# Changing a minibinder against a TetR-type protein

The binder covers a largely helical surface of an HTH tetR-type domain-containing protein, where nonpolar patches lie among loops and charged side chains.

Target sequence: MESGKIDRRRRYTLSVIREAFFSLLAEVGFAKMTVADICRRADINRGTFYLHFEDKFALLDALIDEALAAAPPLEGTEVGALCQRPPANDDYYLLYSDDDAYARVAQRVVERGAEQMVPSIMEKTGLSREDAHLLFVHNVQGNLAVNRLLGWRRGPEFAHAQELLGTYSEGGMRAVSSRHDPRSSS

Starting binder sequence: MSEEEEEEEEERRELQISKAKSEMDLFLNFILIALMPPGDPDDEDDKAFIKYLEKQIEILKKEV

Predicted structure:
């Protein structure tokens, strides 16, 4: 029972910090919020906050990781079911829409995806690790920026952008990974 | 290498590049779903998004 009591207290503390963070994110944005503001809103002392997080950036990173972990697995997920799912948390879109938090979202998406995607790109294209990594970073950052520009609306504009950017990136990958060009082999 | 073998190798290369692009699209969009506002399965706009993703999965399933 002692581990169950500690787990409940930790979950409660993390839940009030989480709620305070998203409340402040919506009100003043990430750049303006402070640890003092978070503690005041959560009704905890600073010592309690610092037991869990080094600063507001560590908290932001943890919440980004939480949101990314809520993403459905690529394998085994029926795409048609994705729109029937409620999101894991209604607040996660605030992490993406805030001007200052967005940059860290993009950075962590790149970091989390590179271990998985760069080797796969290398295998399929024959590119070096360095080049595949550059193309992956470019693709993720560009797609995130365009999706943000369009306001995250799943309409015809969003579908068109996906098609456009996909065509662009495929053509680019073909151009830079062209290893068996008949003109070059003669 | 015969002309037919060169065409087959080029087709395999082209398909692999398409697969790399589709895999990146799926990676990104599956992550972004966790960040998106709630959807509506009866919305025609959501159906367009789903159709795009299904197309990418079909590309990944193709054989050379």
């Amino acid at each position: 029972m002692e581990s169950g009591k500690i787990d409940r207290r930790r979950r409660y503390t993390l839940s009030v910090i989480r709620e305070a963070f998203f409340s402040l994110l919506a009100e003043v944005g990430f750049a303006k919020m402070t640890v003092a503001d978070i503690c005041r809103r959560a009704d905890i002392n600073r010592g309690t906050f610092y037991l869990h997080f080094e600063d507001k950036f560590a908290l932001l990173d943890a919440l980004i990781d939480e949101a990314l972990a809520a993403a459905p697995p690529l394998e085994g997920t029926e795409v048609g079911a994705l729109c029937q799912r409620p999101p894991a948390n209604d607040d996660y879109y605030l992490l993406y829409s805030d001007d200052d938090a967005y940059a860290r979202v993009a950075q962590r998406v790149v970091e989390r995806g590179a271990e998985q995607m760069v080797p796969s790109i290398m295998e399929k294209t024959g590119l070096s690790r360095e080049d595949a990594h550059l193309l992956f970073v470019h693709n993720v950052q560009g797609n995130l920026a365009v999706n943000r520009l369009l306001g995250w609306r799943r309409g015809p504009e969003f579908a068109h952008a996906q098609e456009l950017l996909g065509t662009y990136s495929e053509g680019g990958m073909r151009a830079v990974s062209s290893r068996h060009d008949p003109r070059s082999s003669s | 290498m015969s002309e037919e073998e060169e065409e087959e190798e080029e087709e395999r290369r082209e398909l692999q590049i398409s697969k790399a692009k589709s895999e990146m699209d799926l990676f990104l969009n599956f992550i972004l779903i966790a960040l998106m506002p709630p959807g509506d399965p009866d919305d025609e706009d959501d159906k367009a998004f789903i159709k795009y993703l299904e197309k990418q999965i079909e590309i990944l399933k193709k054989e050379v």

The 64-residue binder meets this surface with two helices and their connecting loop. Below, residues numbered up to 64 are the binder's, and all higher numbers are the target's. All structures and outcomes here are computed from models of the interface, not measured.

## 1. Positions 13, 36 and 52

This variant changes R to E at position 13, M to Q at position 36 and Y to F at position 52. R13 touches H180, M36 rests against W152 and R154, and Y52 hydrogen-bonds to the Q162 backbone.

The combination is predicted to weaken binding greatly. Q36 hydrogen-bonds to R154 and the W152 backbone but stops packing against W152, and F52 loses tyrosine's hydrogen bond. Either loss could matter.

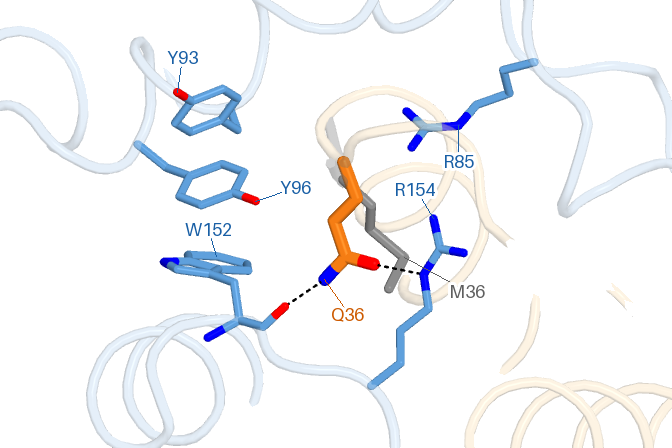
M to Q at position 36 near W152 and R154, with the old side chain gray, the new one orange and target residues blue. Only one of the repeated predictions is pictured each time, with dashes for its possible hydrogen bonds; the text goes by what most predictions agree on, which may be fewer bonds.

## 2. Position 13

Here R to E at position 13 comes alone, reversing a first-helix charge beside H180.

The change is predicted to be harmless, without improving on the parent sequence, which stays. E13 only grazes H180. This suggests that the previous penalty involves position 36, position 52 or both.

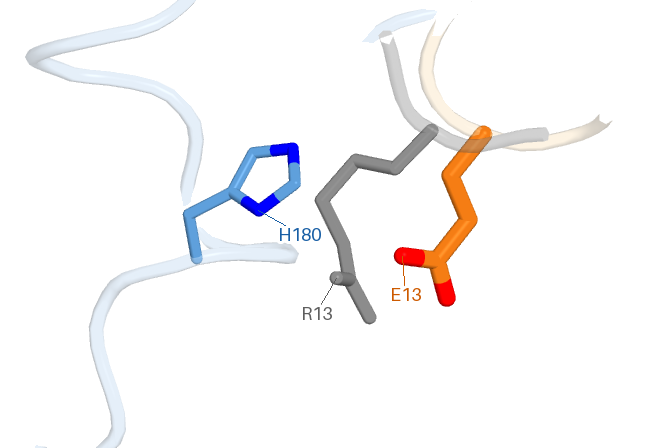
R to E at position 13 beside the target's H180.

## 3. Position 27

F to Q at position 27 replaces a first-helix ring lying against V109, G113, M117 and F136.

The variant scores below the parent sequence. Of those partners Q27 keeps only M117, so a polar amide probably fills this nonpolar pocket poorly.

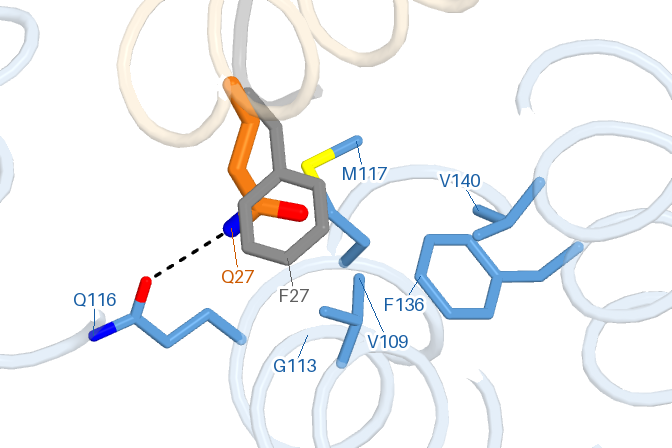
F to Q at position 27 among V109, G113, M117 and F136.

## 4. Positions 34, 36 and 38

Around the first helix's end come A to Y at position 34, M to I at position 36 and P to I at position 38. A34 touches A70 and A71, M36 meets W152 and R154, and P38 meets P87.

The set is computed to be very unfavorable. The variant cannot be placed reliably, so no contacts explain the result.

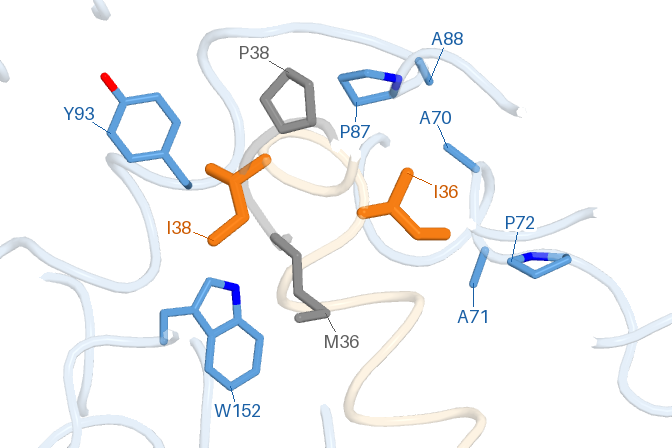
M to I at position 36 and P to I at position 38, overlaid on the parent's pose near P87 and W152.

## 5. Position 24

M to F at position 24 alters a first-helix side chain touching I121, F136, N139 and M173.

This is predicted to strengthen binding, and the variant becomes the parent sequence. F24 keeps F136 and N139, gives up I121 and M173, and reaches V140. A rigid ring may fit this mostly nonpolar hollow more snugly than flexible methionine.

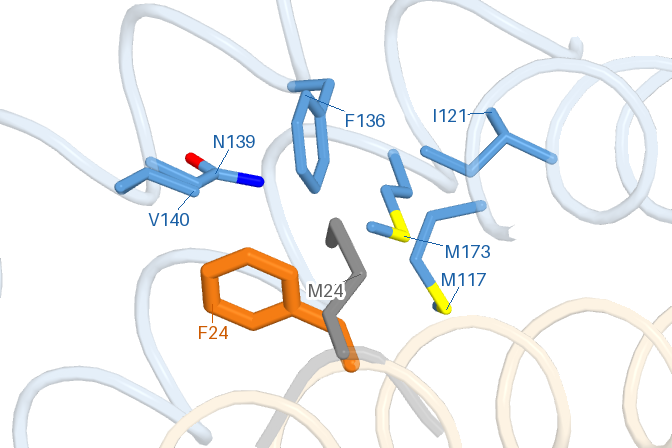
M to F at position 24 near F136, N139 and V140.

## 6. Position 27

F to Y at position 27 adds a hydroxyl to the ring contacting V109, G113, M117 and F136.

The variant scores far below the parent sequence, although Y27 hydrogen-bonds to the backbones of V109 and G113. Those bonds may not repay the cost of stripping water from the hydroxyl. Like glutamine, tyrosine suggests that this pocket prefers nonpolar groups.

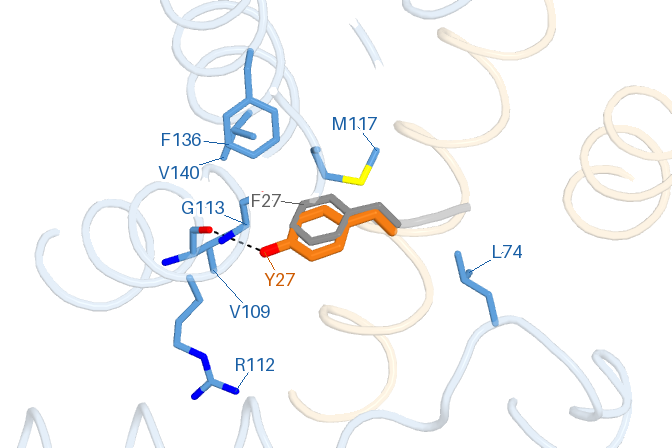
F to Y at position 27 beside V109 and G113.

## 7. Positions 37, 49 and 52

The changes are P to G at position 37, F to V at position 49 and Y to F at position 52. In the loop, P37 brushes Y96 and R154; on the second helix, F49 meets F158 and Y52 meets E163.

Together they are predicted to be very harmful, and no dependable pose emerges. Valine might be too short to reach F158, but its effect is not isolated.

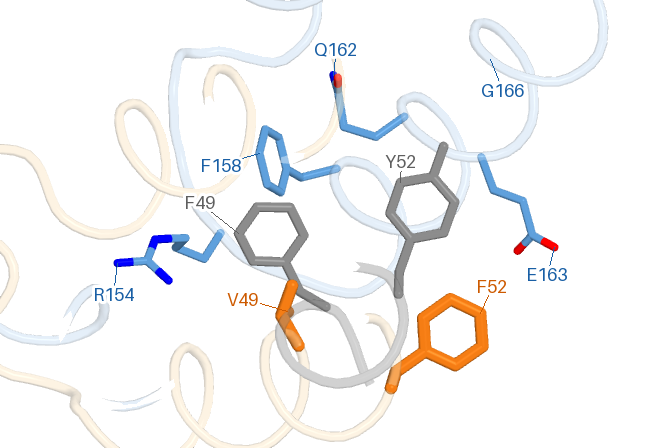
F to V at position 49 and Y to F at position 52, overlaid on the parent's pose near F158 and E163.

## 8. Position 19

K to E at position 19 reverses a first-helix charge lying against the target's K124.

Predicted binding is much weaker. E19 still touches K124 but forms no salt bridge, despite their opposite charges. The contacts do not explain the drop.

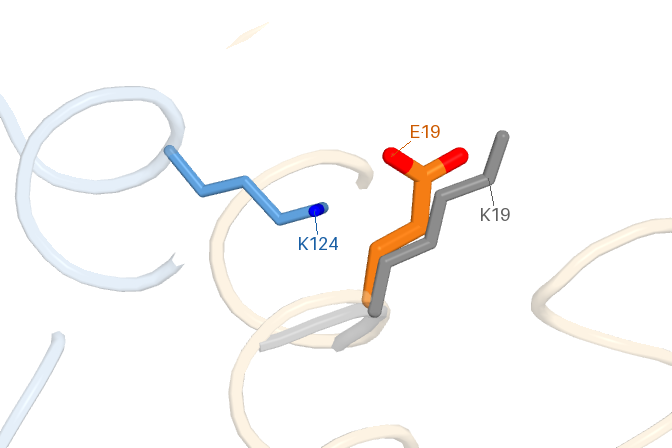
K to E at position 19 beside K124.

## 9. Positions 17, 18 and 20

The first helix receives I to T at position 17, S to R at position 18 and A to W at position 20. I17 touches T125, M173 and R174, S18 hydrogen-bonds to E170, and A20 meets K124.

The result is computed to be strongly unfavorable. R18 gains a salt bridge to E170 and W20 packs widely, but T17 loses T125, and the binder's N29 loses its hydrogen bond to Q162. The bulkier side chains may shift the helix.

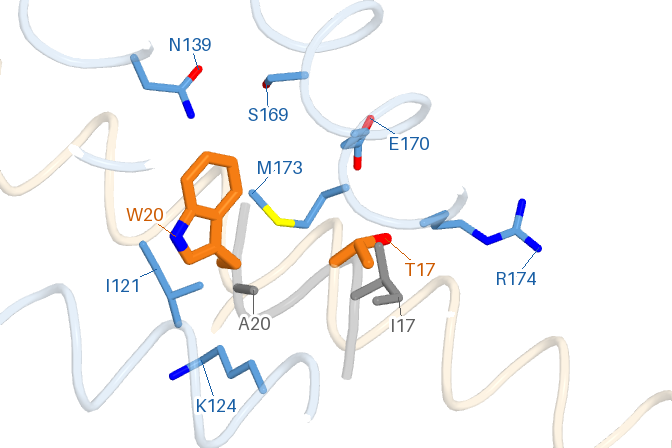
I to T at position 17 and A to W at position 20 near K124, M173 and R174.

## 10. Positions 16, 18 and 26

This variant combines Q to Y at position 16, S to A at position 18 and L to F at position 26. The original first-helix residues contact K124, E170 and L74, respectively.

It scores far below the parent sequence, and its placement is uncertain. Alanine cannot make serine's side-chain hydrogen bond, though any of the changes could be responsible.

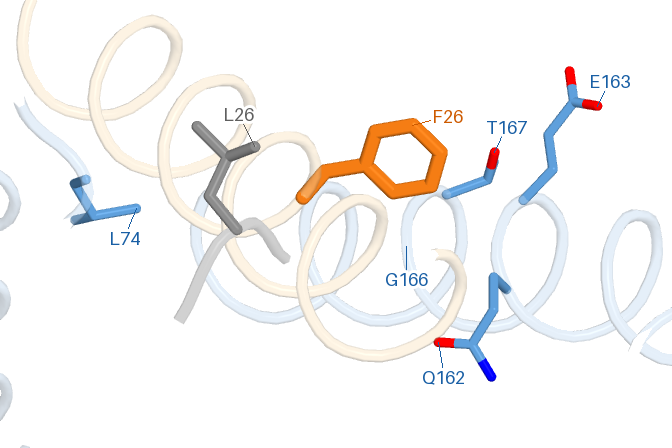
L to F at position 26, overlaid on the parent's pose near L74.

## 11. Position 35

L to I at position 35 alters a residue late in the first helix that packs against Y96 and hydrogen-bonds to it through the binder's backbone.

The swap is predicted to weaken binding sharply. I35 still touches Y96, but the hydrogen bond disappears and the binder's I31 loses V109. Branching closer to the backbone may disturb how the helix sits.

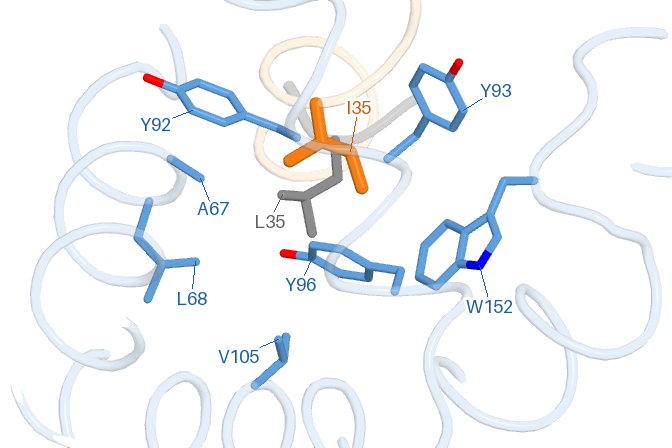
L to I at position 35 near Y92 and Y96.

## 12. Positions 13, 29 and 36

R to E at position 13 joins N to D at position 29 and M to T at position 36. R13 grazes D181, N29 hydrogen-bonds to Q162, and M36 lies against W152, R154 and F158.

The combination is computed to be highly unfavorable and yields no trustworthy pose. Since E13 alone is neutral in the starting design, suspicion falls on the new charge at 29 or the shorter side chain at 36.

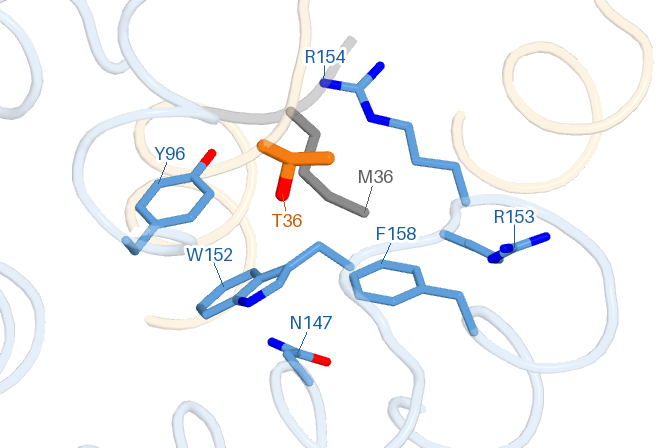
M to T at position 36 near W152, R154 and F158.

## 13. Position 20

A to E at position 20 puts an acid where a methyl group touches K124.

This is predicted to be very harmful, even though E20 forms a salt bridge with K124 and a hydrogen bond to S120. The binder's I17, N29 and L32 all lose packing. Crowding is a possible cause, consistent with the tryptophan-containing variant.

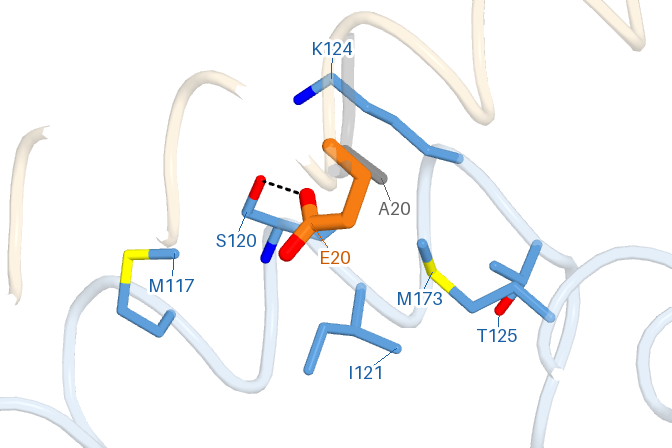
A to E at position 20 near S120, I121 and K124.

## 14. Positions 14, 34 and 35

The changes are E to H at position 14, A to S at position 34 and L to D at position 35. E14 forms a salt bridge with R174, A34 touches A70 and A71, and L35 meets Y96.

Binding is predicted to weaken greatly, with no reliable pose to inspect. Removing the acid beside R174 or placing a charge against Y96 could each contribute.

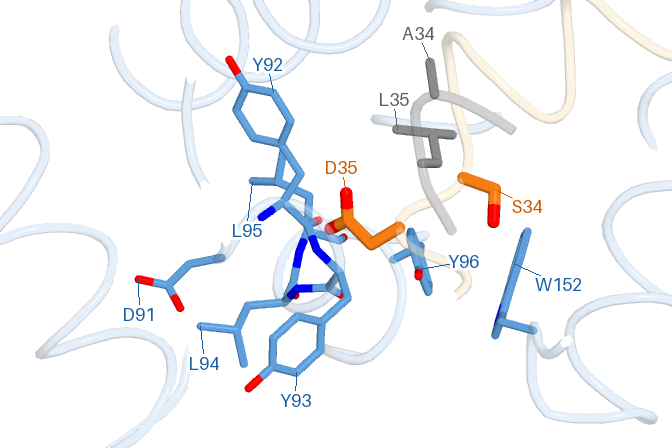
A to S at position 34 and L to D at position 35, overlaid on the parent's pose near Y92 and Y96.

## 15. Positions 17, 35 and 38

Here I to W at position 17 accompanies L to I at position 35 and P to F at position 38. I17 contacts T125, M173 and R174, L35 meets Y96, and P38 touches R85.

The variant scores far below the parent sequence, and its pose is unresolved. I35, already unfavorable alone, may suffice to explain this.

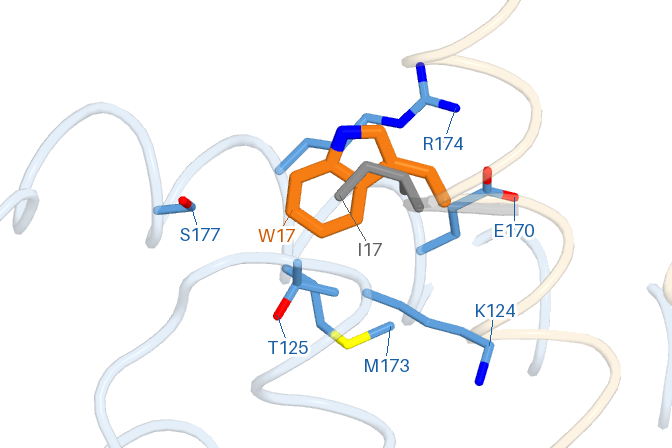
I to W at position 17 near T125, M173 and R174.

## 16. Position 21

K to R at position 21 preserves a first-helix positive charge against G166 and E170.

Predicted binding is essentially unchanged, so the parent sequence stays. R21 adds a salt bridge to E170, perhaps offset by packing lost elsewhere, including the binder's I17 against M173.

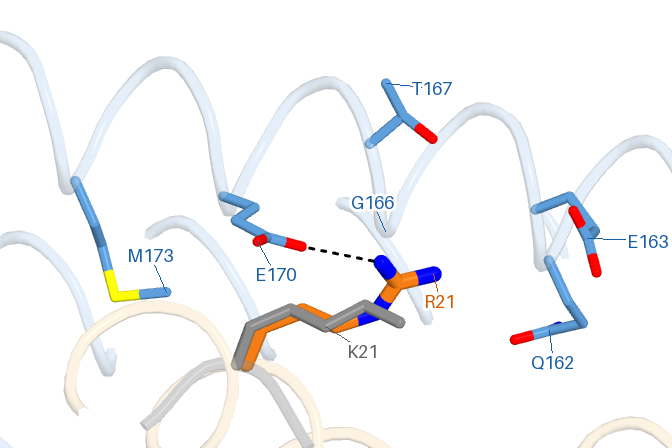
K to R at position 21 beside G166 and E170.

## 17. Positions 16, 37 and 39

This variant makes Q to E at position 16, P to G at position 37 and G to P at position 39. Q16 touches K124, P37 brushes Y96 and R154, and G39 shares a backbone hydrogen bond with C83.

The set is computed to be favorable, and all three changes are kept. E16 stays against K124, the G37 backbone hydrogen-bonds to R154, and P39 loses the bond to C83. Relocating the proline may help the loop settle, but no change can be credited individually.

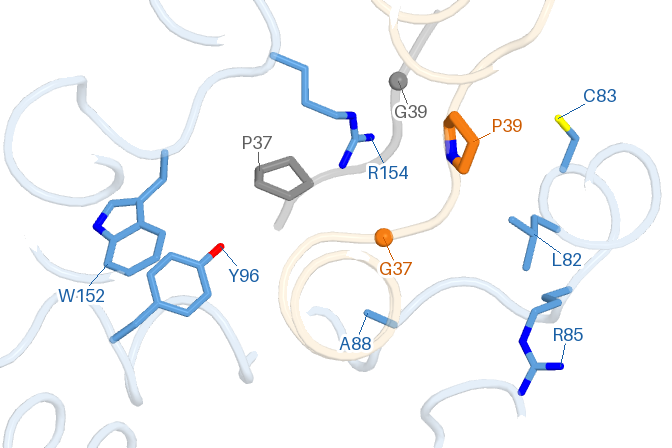
P to G at position 37 and G to P at position 39 near C83 and R154.

## What this target wants

The best design overall is: MSEEEEEEEEERRELEISKAKSEFDLFLNFILIALMGPPDPDDEDDKAFIKYLEKQIEILKKEV

It carries E16, F24, G37 and P39, scores far above the start and has a confidently predicted interface.

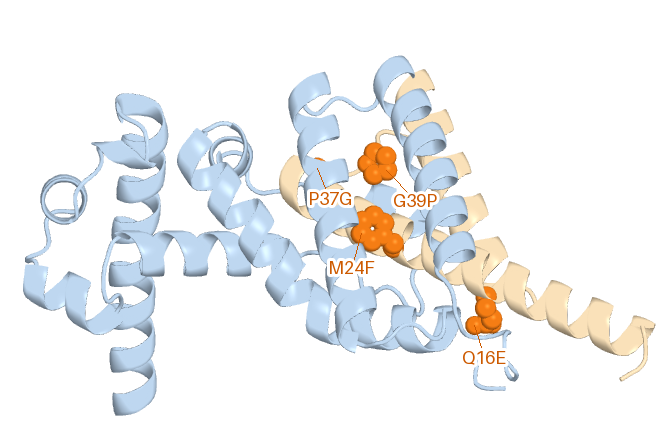
The final complex, with the target pale blue, the binder pale orange and changed side chains as orange spheres.

The predictions favor a nonpolar face on the first helix: phenylalanine at 24 against F136 and V140, phenylalanine at 27 against V109 and M117, and leucine at 35 against Y96. They also favor small alanine at 20 and lysine over glutamate at 19, while tolerating glutamate at 13 and arginine at 21.

Support for M36 against W152, F49 against F158, N29 bonding to Q162 and the G37 and P39 loop is less direct, coming only from combined changes.

The models argue against polar groups at 27, isoleucine at 35 and probably bulk at 20, even where a substitution adds a hydrogen bond or salt bridge.